# Mutational analysis of a minibinder against a *Teladorsagia circumcincta* protein

The target was a polysaccharide biosynthesis domain-containing protein from the parasitic nematode *Teladorsagia circumcincta*. Its site comprised short strands, their adjoining loops and the surrounding helices.

Target sequence: MNLLMCCDTRVLRLNKLQDVIHASFRNTFPDLDVHKVTEVELKHGGMKEKWHDFCESFKEVVEDYSLGTLMRIEACKGYSEENTVVVPKIIYLAVEIARNVEGINEKLKAEYSEDHRKNGAQL

Starting binder, 94 residues: MSEEEIIEEALAELDEMFRAKHLDDWPAYKDEVRKALENFLEMRDLADDGEDSEELMSDLKIFVRHILRYYRKYQANGDFSSFDWFFDFFFSDD

Modelled complex:
Amino acid sequence: MNLLMCCDTRVLRLNKLQDVIHASFRNTFPDLDVHKVTEVELKHGGMKEKWHDFCESFKEVVEDYSLGTLMRIEACKGYSEENTVVVPKIIYLAVEIARNVEGINEKLKAEYSEDHRKNGAQL
Amino acid sequence: MSEEEIIEEALAELDEMFRAKHLDDWPAYKDEVRKALENFLEMRDLADDGEDSEELMSDLKIFVRHILRYYRKYQANGDFSSFDWFFDFFFSDD
């Protein structure tokens, strides 16, 4: 069994903090669409202030919580200049954790498991 | 190519780009930028293991381009003392 290809949820749960971040994220942003996170979702309509408070709640919990990290805007697209934005680390974590937990990555893994991934040779 | 080699190649590219653009204060930020690049690779590991070295290098080069844009934005303001990613995100005009 190739842990890199198949959904091995044990690997995805190595960091207990993951569950805490996701719970706090959805408590703060119950309706935010994690499939596509643009300037609107990050900075408009009071979102900037909500994100600031969210990030500050992890200041002493996440090491280097404010460090710049490259995040994809659309979950189904790759890292390209047009599909990326630099965000604080904690925002990257919150969005990517939600993408994973809420099944976006699960659909992609199911499609890729049918064919070989670079590290996931079929057995 | 190891993750360390990938990071060093990305930093070498930034060294060249900053020197070519006469960004004389670049050496003061190199350690902070290295930390950001290393963190990015670590976060990619947490999301999904088994990445391809060429793919990682390509993604790091995208990050390098964003870092240069970020630096030039602050250099134009004449007040660049560190990569303050948090301040830029929450208090700049974007």

In the starting model, binder helix 2 lay against target Leu67, Lys89 and Tyr92, and helix 3 against target Leu70, Tyr79 and Glu81. Helix 4 reached the surface around target Lys43, His52 and Pro88.

All structures were computed rather than measured, and each mutant's effect was inferred from its predicted interface. Each mutant was compared with the parent sequence, the best design up to that point, and its mutations were carried forward only if it ranked higher.

## Gly50Asn/Glu55Trp/Phe89Asp/Asp94Lys

Gly50Asn/Glu55Trp/Phe89Asp/Asp94Lys was predicted to be deleterious. Phe89, in binder helix 4, had nestled among target Leu42, Lys43, Val87, Pro88 and Ile91. Aspartate made no lasting contact, and the binder shifted. The other positions were off the interface, so placing a charge at this largely nonpolar pocket was the likeliest cause.

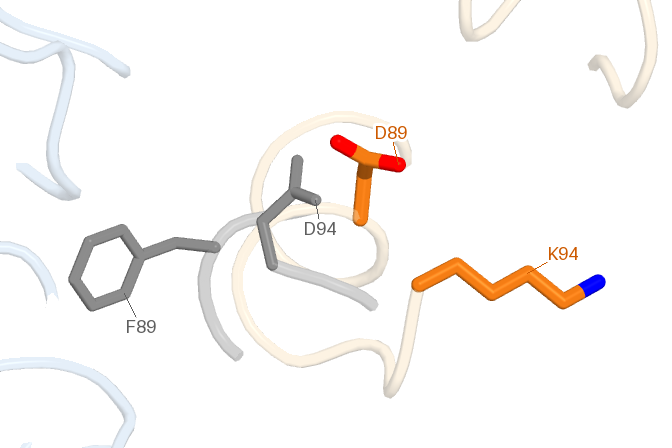
Phe89Asp and Asp94Lys, with the old binder laid onto the new pose; old side chains are gray, new ones orange, and target residues, in close-ups that include them, blue. Each close-up shows one of several predicted models, with close polar atoms joined by dashes; the discussion ignores those that don't recur across predictions.

## Met43Arg/Gly50Glu/Phe63Leu/Phe86Trp

Predicted affinity fell sharply with Met43Arg/Gly50Glu/Phe63Leu/Phe86Trp. In binder helix 2, Arg43 gave up methionine's contacts with target Lys89 and Leu93, forming a salt bridge to Asp8 but approaching the like-charged Arg10. Binder Leu63 retained only target Leu70, and binder Trp86 left the pocket around target His52 and Cys55. Any of these changes could have contributed.

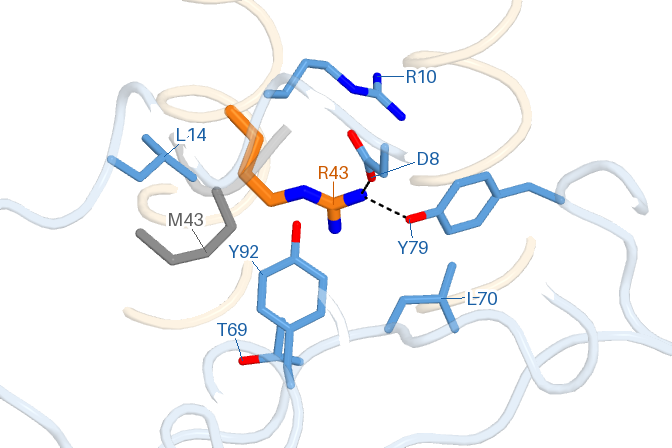
Met43Arg with target Asp8, Arg10 and Tyr92.

## Asp48Ala/Arg65Asp

Asp48Ala/Arg65Asp was predicted to be neutral. Binder loop position 48 had no stable partner in either form, while the helix 3 mutation removed the salt bridge from Arg65 to target Glu81. That bridge appeared dispensable, perhaps because binder Arg69 paired with the same glutamate.

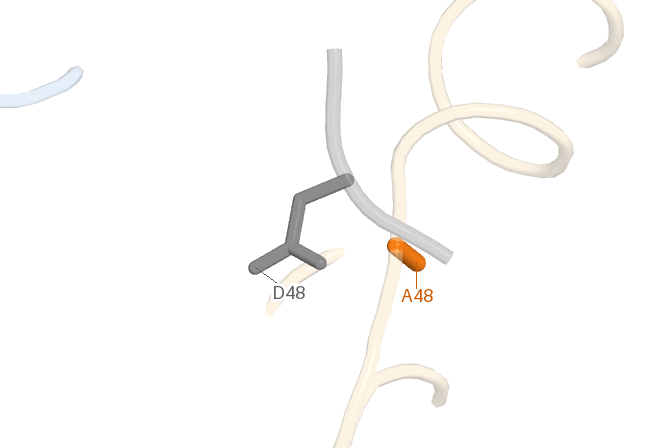
Asp48Ala, with the old binder superposed on the new pose.

## Glu51Ser/Ile62Gln/Phe86Leu/Phe89Leu

The Glu51Ser/Ile62Gln/Phe86Leu/Phe89Leu mutant had lower predicted affinity. Binder Gln62 kept isoleucine's neighbours, and position 51 stayed unengaged. In helix 4, Leu86 reached only target Gly68 and binder Leu89 lost its pocket as the pose shifted. Leucine, although hydrophobic, probably lacked the broad surface that the rings had supplied.

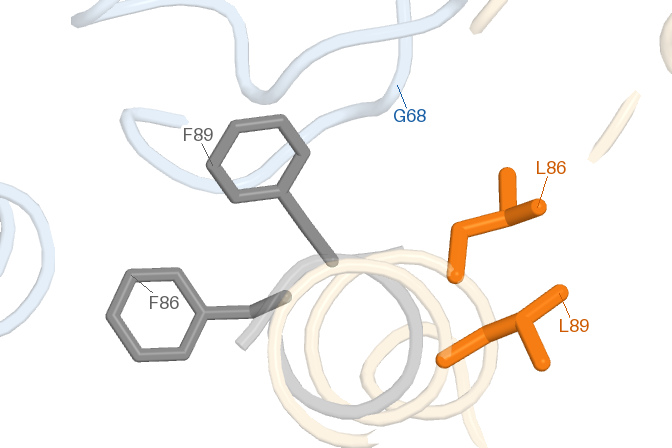
Phe86Leu and Phe89Leu near target Gly68, with the old binder overlaid on the new pose.

## Phe63Met/Asp94Asn

Phe63Met/Asp94Asn was predicted to be beneficial and became the parent sequence. Met63, in binder helix 3, kept contact with target Thr69 and Leu70 but not Val86, while binder His66 exchanged target Leu70 for Glu81. The binder's terminal residue remained free. A flexible methionine may have fitted the strand better than a rigid ring, although neither mutation was tested alone.

In subsequent comparisons, this parent sequence was modelled with helix 4 in a different register: binder Phe87, Phe90 and Phe91 occupied the pockets first held by Phe86, Phe89 and Phe90.

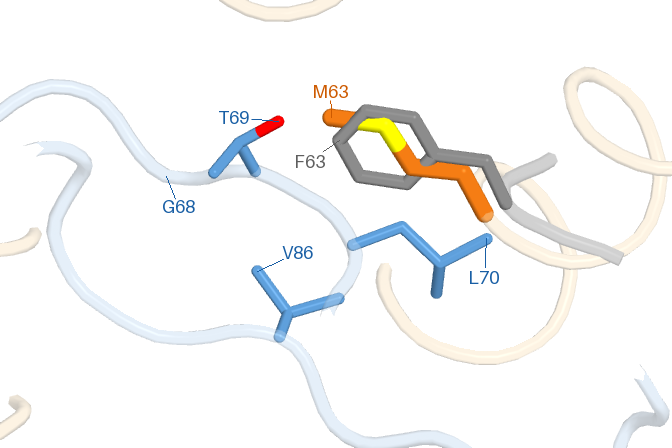
Phe63Met with target Gly68, Thr69, Leu70 and Val86.

## Ala36Leu/Met43Phe

Ala36Leu/Met43Phe, both in binder helix 2, lowered predicted affinity. Leu36 settled against target Leu67 and Gly68, which alanine had only grazed. Binder Phe43 gained target Leu93 and a backbone hydrogen bond with Tyr92 but lost Leu14 and Thr69. The ring may have suited this uneven surface less well than methionine.

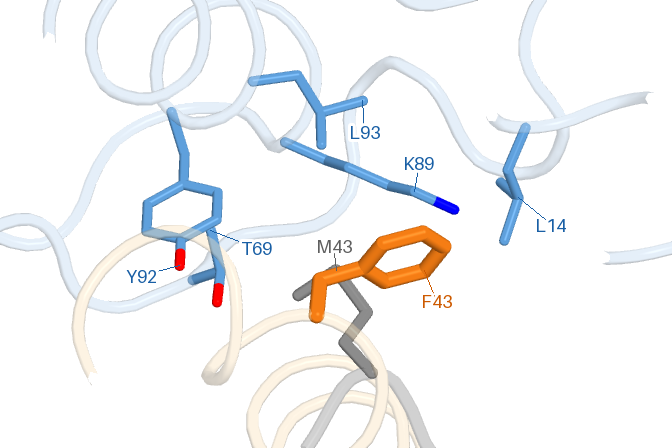
Met43Phe among target Leu14, Thr69, Lys89, Tyr92 and Leu93.

## Asp48Gln/Glu51Gln

The loop mutations Asp48Gln/Glu51Gln were predicted to be deleterious. In this parent sequence, binder Glu51 formed a salt bridge with target Arg10, and binder Asp48 brushed target Arg13. Neither glutamine engaged the target, suggesting that negative charge had helped hold the loop near these arginines.

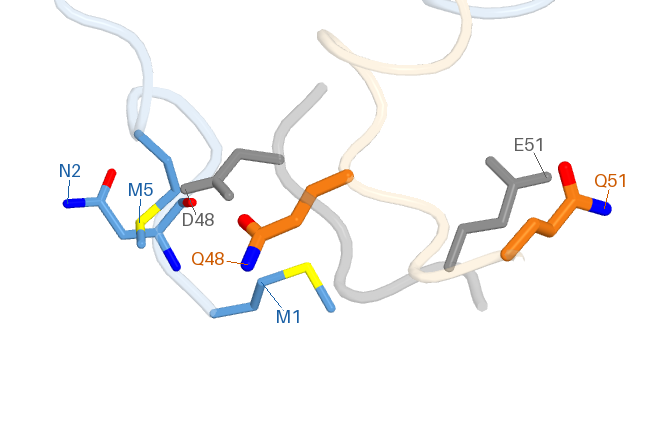
Asp48Gln and Glu51Gln near target Met1, Asn2 and Met5, with the old binder laid onto the new pose.

## Glu51Tyr/Phe86Trp

With Glu51Tyr/Phe86Trp, predicted affinity fell. The binder loop again lost its salt bridge to target Arg10. In helix 4, Trp86 gained target Leu67 but left Val87 and Pro88, possibly because the indole was too large for phenylalanine's place. The two effects could not be separated.

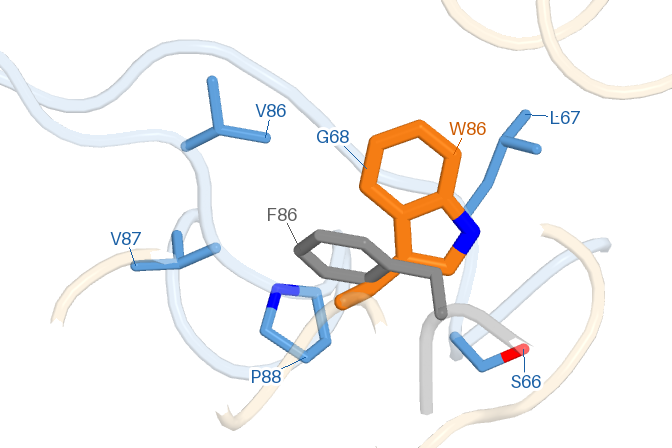
Phe86Trp beside target Leu67, Gly68, Val86, Val87 and Pro88.

## Met63Tyr/Phe87Met

Met63Tyr/Phe87Met was predicted to be strongly deleterious. Binder Tyr63 kept methionine's partners, reached target Val86 and hydrogen-bonded to the Gly68 backbone. Binder Met87, however, held only target Tyr65, Ser66 and Pro88, losing His52, Cys55 and Glu56 on the pocket's helical wall. Incomplete filling of that pocket plausibly outweighed the added contacts.

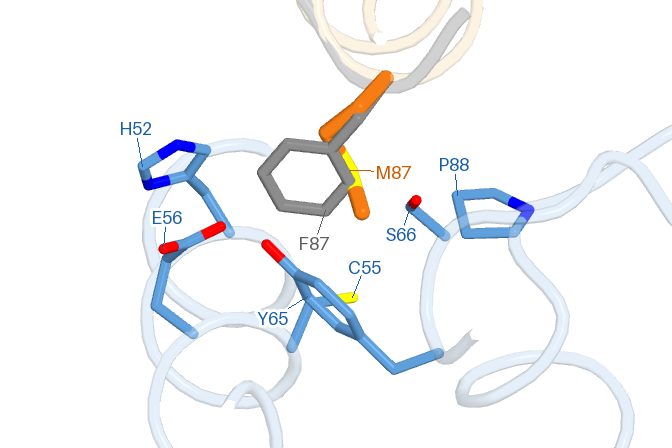
Phe87Met with target His52, Cys55, Glu56, Tyr65, Ser66 and Pro88.

## Lys35Tyr/Tyr70His

Predicted affinity declined for Lys35Tyr/Tyr70His. Tyr35, in binder helix 2, kept target Leu67 and added a hydrogen bond to Asp64, while His70 in helix 3 made marginal contact with target Val86. These local gains did not explain the result, although elsewhere binder Arg65 and Phe87 lost contacts.

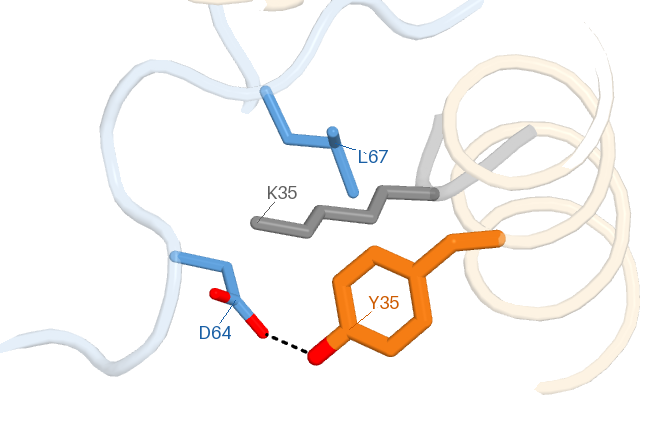
Lys35Tyr beside target Asp64 and Leu67.

## Asp49Glu/Phe91Gln

Asp49Glu/Phe91Gln produced a large fall in predicted affinity. Phe91, in binder helix 4, had rested against target Lys48, Trp51, His52 and Cys55, whereas glutamine scarcely reached Lys48. The pose shifted, and binder loop residue 49 left target Arg10 for a salt bridge with Arg72. Loss of the aromatic anchor probably dominated.

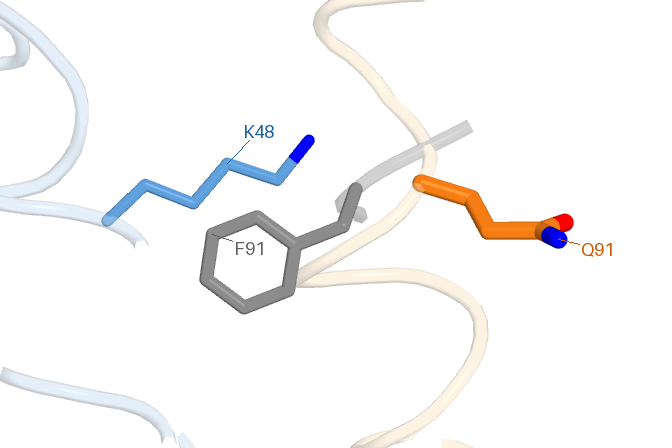
Phe91Gln near target Lys48, with the old binder superposed on the new pose.

## Arg44Lys/His66Phe/Arg69Gln/Phe90Leu

Arg44Lys/His66Phe/Arg69Gln/Phe90Leu was predicted to be severely deleterious. The mutant could not be placed reliably, so its contacts were unknown. Previously, binder His66 had hydrogen-bonded to target Thr84 and the Glu81 backbone, binder Arg69 had paired with target Glu81, and binder Phe90 had filled the pocket at target Leu42 and Ile91. Binder Arg44 had lain beside target Arg10. No single mutation could be blamed.

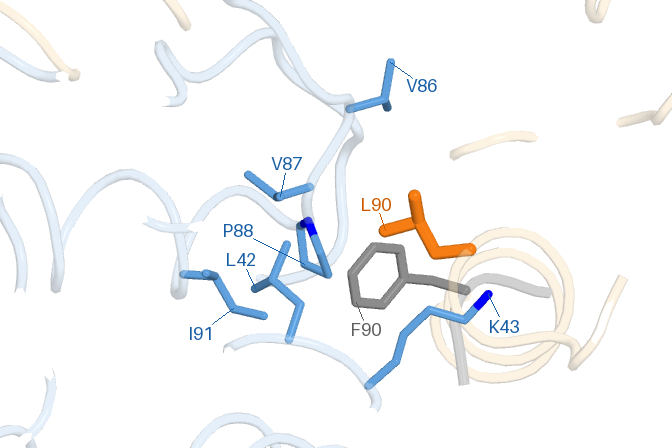
Phe90Leu with target Leu42, Lys43, Val87, Pro88 and Ile91.

## Asn39Trp/Tyr70Ser/Phe87Asn/Phe91Ser

Predicted affinity dropped steeply for Asn39Trp/Tyr70Ser/Phe87Asn/Phe91Ser. Trp39, in binder helix 2, replaced a hydrogen bond to target Lys89 with broader contact extending to Tyr92 and Leu93. Binder position 70 stayed unengaged, while Asn87 and Ser91 all but vacated the helix 4 sites and the pose moved. Added bulk on helix 2 apparently could not compensate for the missing rings.

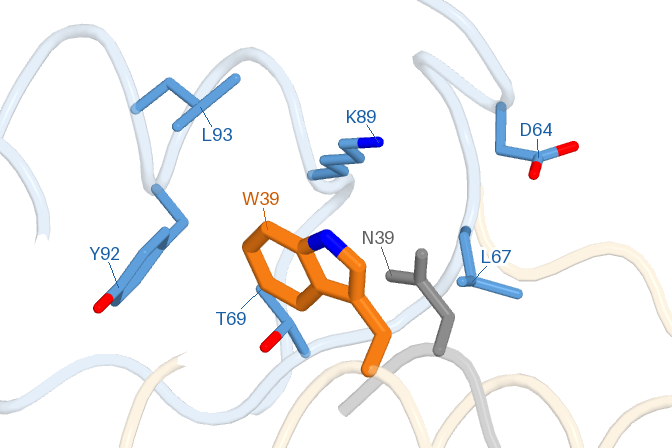
Asn39Trp among target Leu67, Thr69, Lys89, Tyr92 and Leu93.

## Lys35Arg/Asp59Glu/Ile62Ala/Phe87Leu

The Lys35Arg/Asp59Glu/Ile62Ala/Phe87Leu mutations were predicted to be highly deleterious. Binder Arg35 gained a salt bridge to target Asp64, and binder Glu59 stayed against target Tyr79. However, Ala62 in helix 3 no longer reached target Leu70 or Ser80, and binder Leu87 disengaged. These losses of nonpolar surface were the probable cause.

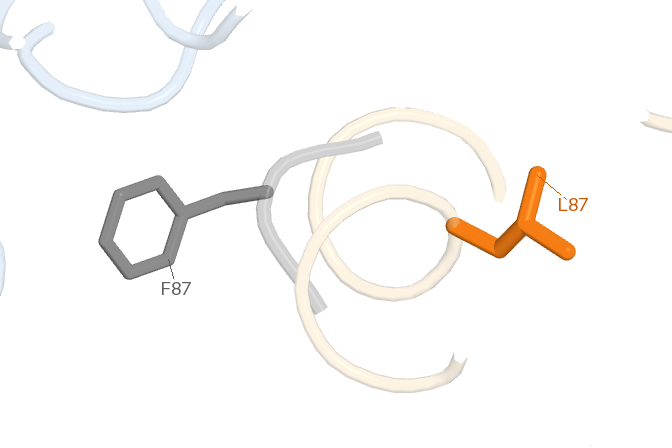
Phe87Leu, with the old binder overlaid on the new pose.

## Met43Leu/Leu46Glu/Glu51Ser/Met63Ile

Met43Leu/Leu46Glu/Glu51Ser/Met63Ile greatly reduced predicted affinity. Both binder methionines had touched target Thr69, whereas their branched replacements kept only target Tyr92 and Leu70, respectively. Binder Ser51 lost the bridge to target Arg10, and binder Glu46 set a charge against target Leu14. Several penalties may have accumulated.

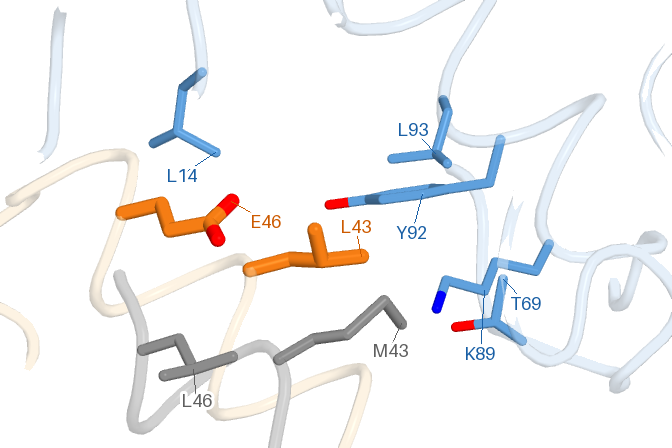
Met43Leu and Leu46Glu with target Leu14, Thr69, Lys89 and Tyr92.

## Lys35Arg/Ala36Met/Ala47Arg/Asp59Gln

Predicted affinity rose with Lys35Arg/Ala36Met/Ala47Arg/Asp59Gln, which became the parent sequence. In the binder loop, Ala47 had lain by target Arg10 and Arg13; arginine instead stretched along target Tyr79 and Tyr92, hydrogen-bonding to the latter. In helix 2, Arg35 traded target Leu67 for a salt bridge with Asp64, while binder Met36 covered target Leu67 and Gly68. Binder Gln59 remained against target Tyr79.

Longer side chains seemed to reach surface that the alanines had left unused, but no mutation's share was isolated.

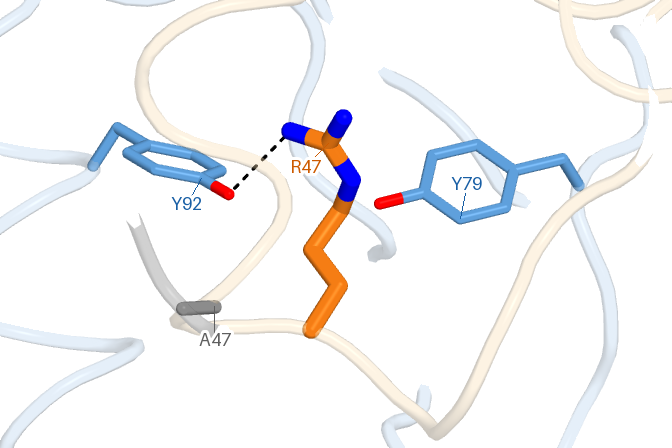
Ala47Arg with target Tyr79 and Tyr92, the old binder laid onto the new pose.

## Met43Leu/Ile67Leu

Met43Leu/Ile67Leu left predicted affinity essentially unchanged and was not retained. Binder Leu43 kept target Lys89 and Tyr92 but lost Thr69 and Leu93, while Leu67 in binder helix 3 newly reached target Val86. The changes may have offset each other, or both may have mattered little.

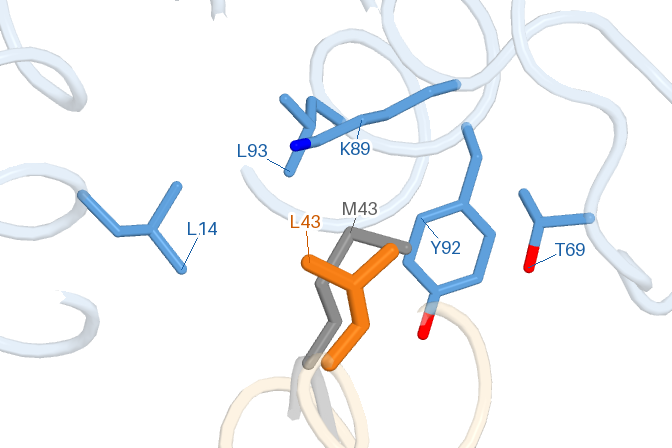
Met43Leu among target Thr69, Lys89, Tyr92 and Leu93.

## Glu42Val/Leu46Phe/Phe90Met/Phe91Asn

Glu42Val/Leu46Phe/Phe90Met/Phe91Asn was predicted to be deleterious. On binder helix 2, Val42 gained target Arg10 and Val11, and binder Phe46 added target Leu14 and Leu93. On helix 4, Met90 kept only target Lys43, and binder Asn91 only a hydrogen bond to target Lys48. The binder shifted, and the emptied pockets again seemed to outweigh gains elsewhere.

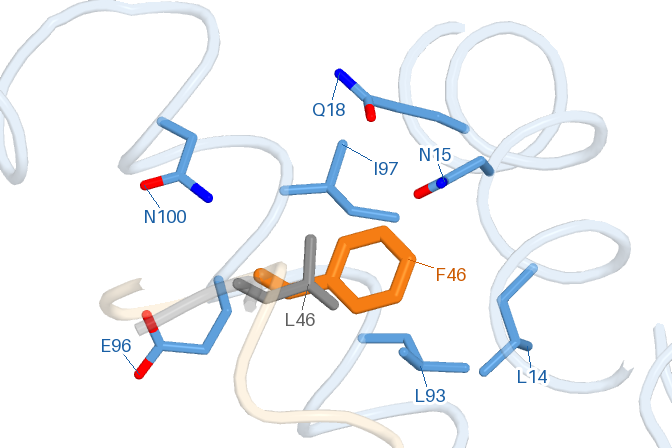
Leu46Phe with target Leu14, Leu93, Ile97 and Asn100.

## Met43Leu/Leu46Ala/Tyr70Phe/Phe87Met

Predicted affinity fell for Met43Leu/Leu46Ala/Tyr70Phe/Phe87Met. Binder Ala46 lost target Ile97 and a backbone hydrogen bond to Asn100, and binder Met87 again missed target His52 and Cys55. Binder Phe70 drew back from target Val86, and binder Leu43 from target Lys89 and Leu93. Because Met43Leu had appeared in a neutral mutant, the other mutations were likelier causes.

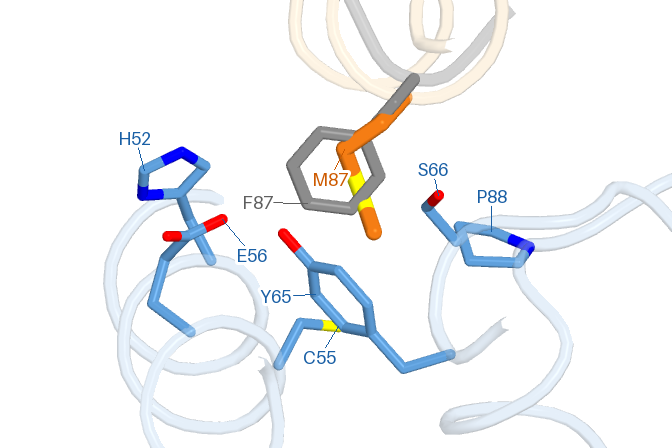
Phe87Met beside target His52, Cys55, Tyr65, Ser66 and Pro88.

## The resulting design and the target's preferences

The best design carried Lys35Arg/Ala36Met/Ala47Arg/Asp59Gln/Phe63Met/Asp94Asn. Its predicted affinity exceeded that of the starting binder, and its interface was modelled with confidence.

Final sequence: MSEEEIIEEALAELDEMFRAKHLDDWPAYKDEVRRMLENFLEMRDLRDDGEDSEELMSQLKIMVRHILRYYRKYQANGDFSSFDWFFDFFFSDN

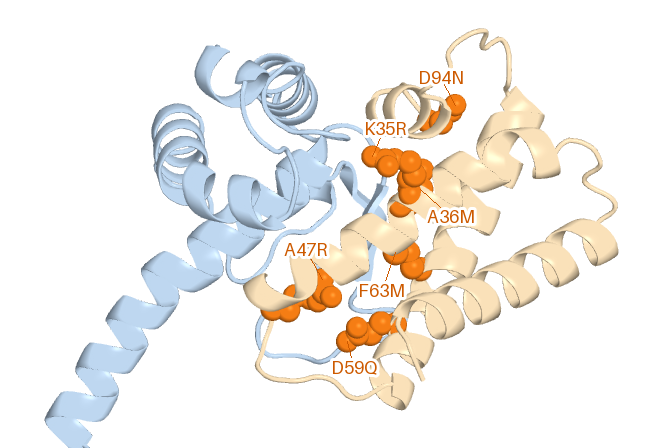
The final complex, with the target pale blue, the binder pale orange and side chains that differ from the start as orange spheres.

Although mutations were always tested in combination, the predictions consistently favored phenylalanines on binder helix 4. Phe87 lay between target His52, Cys55 and Tyr65; Phe90 among target Leu42, Val87 and Ile91; Phe91 against target Lys48 and Trp51; and Phe86 over target Gly68 and Val86. Every mutant that replaced one of these rings ranked lower, whether with a polar residue, leucine, methionine or, at position 86, tryptophan.

Across the centre of the site, the predictions favored flexible nonpolar side chains, with methionine at binder positions 36, 43 and 63, supported by Leu46 and Ile62. Around them, the favored design matched polar partners: binder Arg35 with target Asp64, binder Arg47 with target Tyr92, binder His66 with target Thr84, and binder Arg69 with target Glu81. Mutants with arginine or phenylalanine at binder position 43, or leucine, isoleucine or tyrosine at 63, fared worse, though other mutations accompanied each. Above all, the predictions disfavored giving up a helix 4 ring in exchange for added contact elsewhere.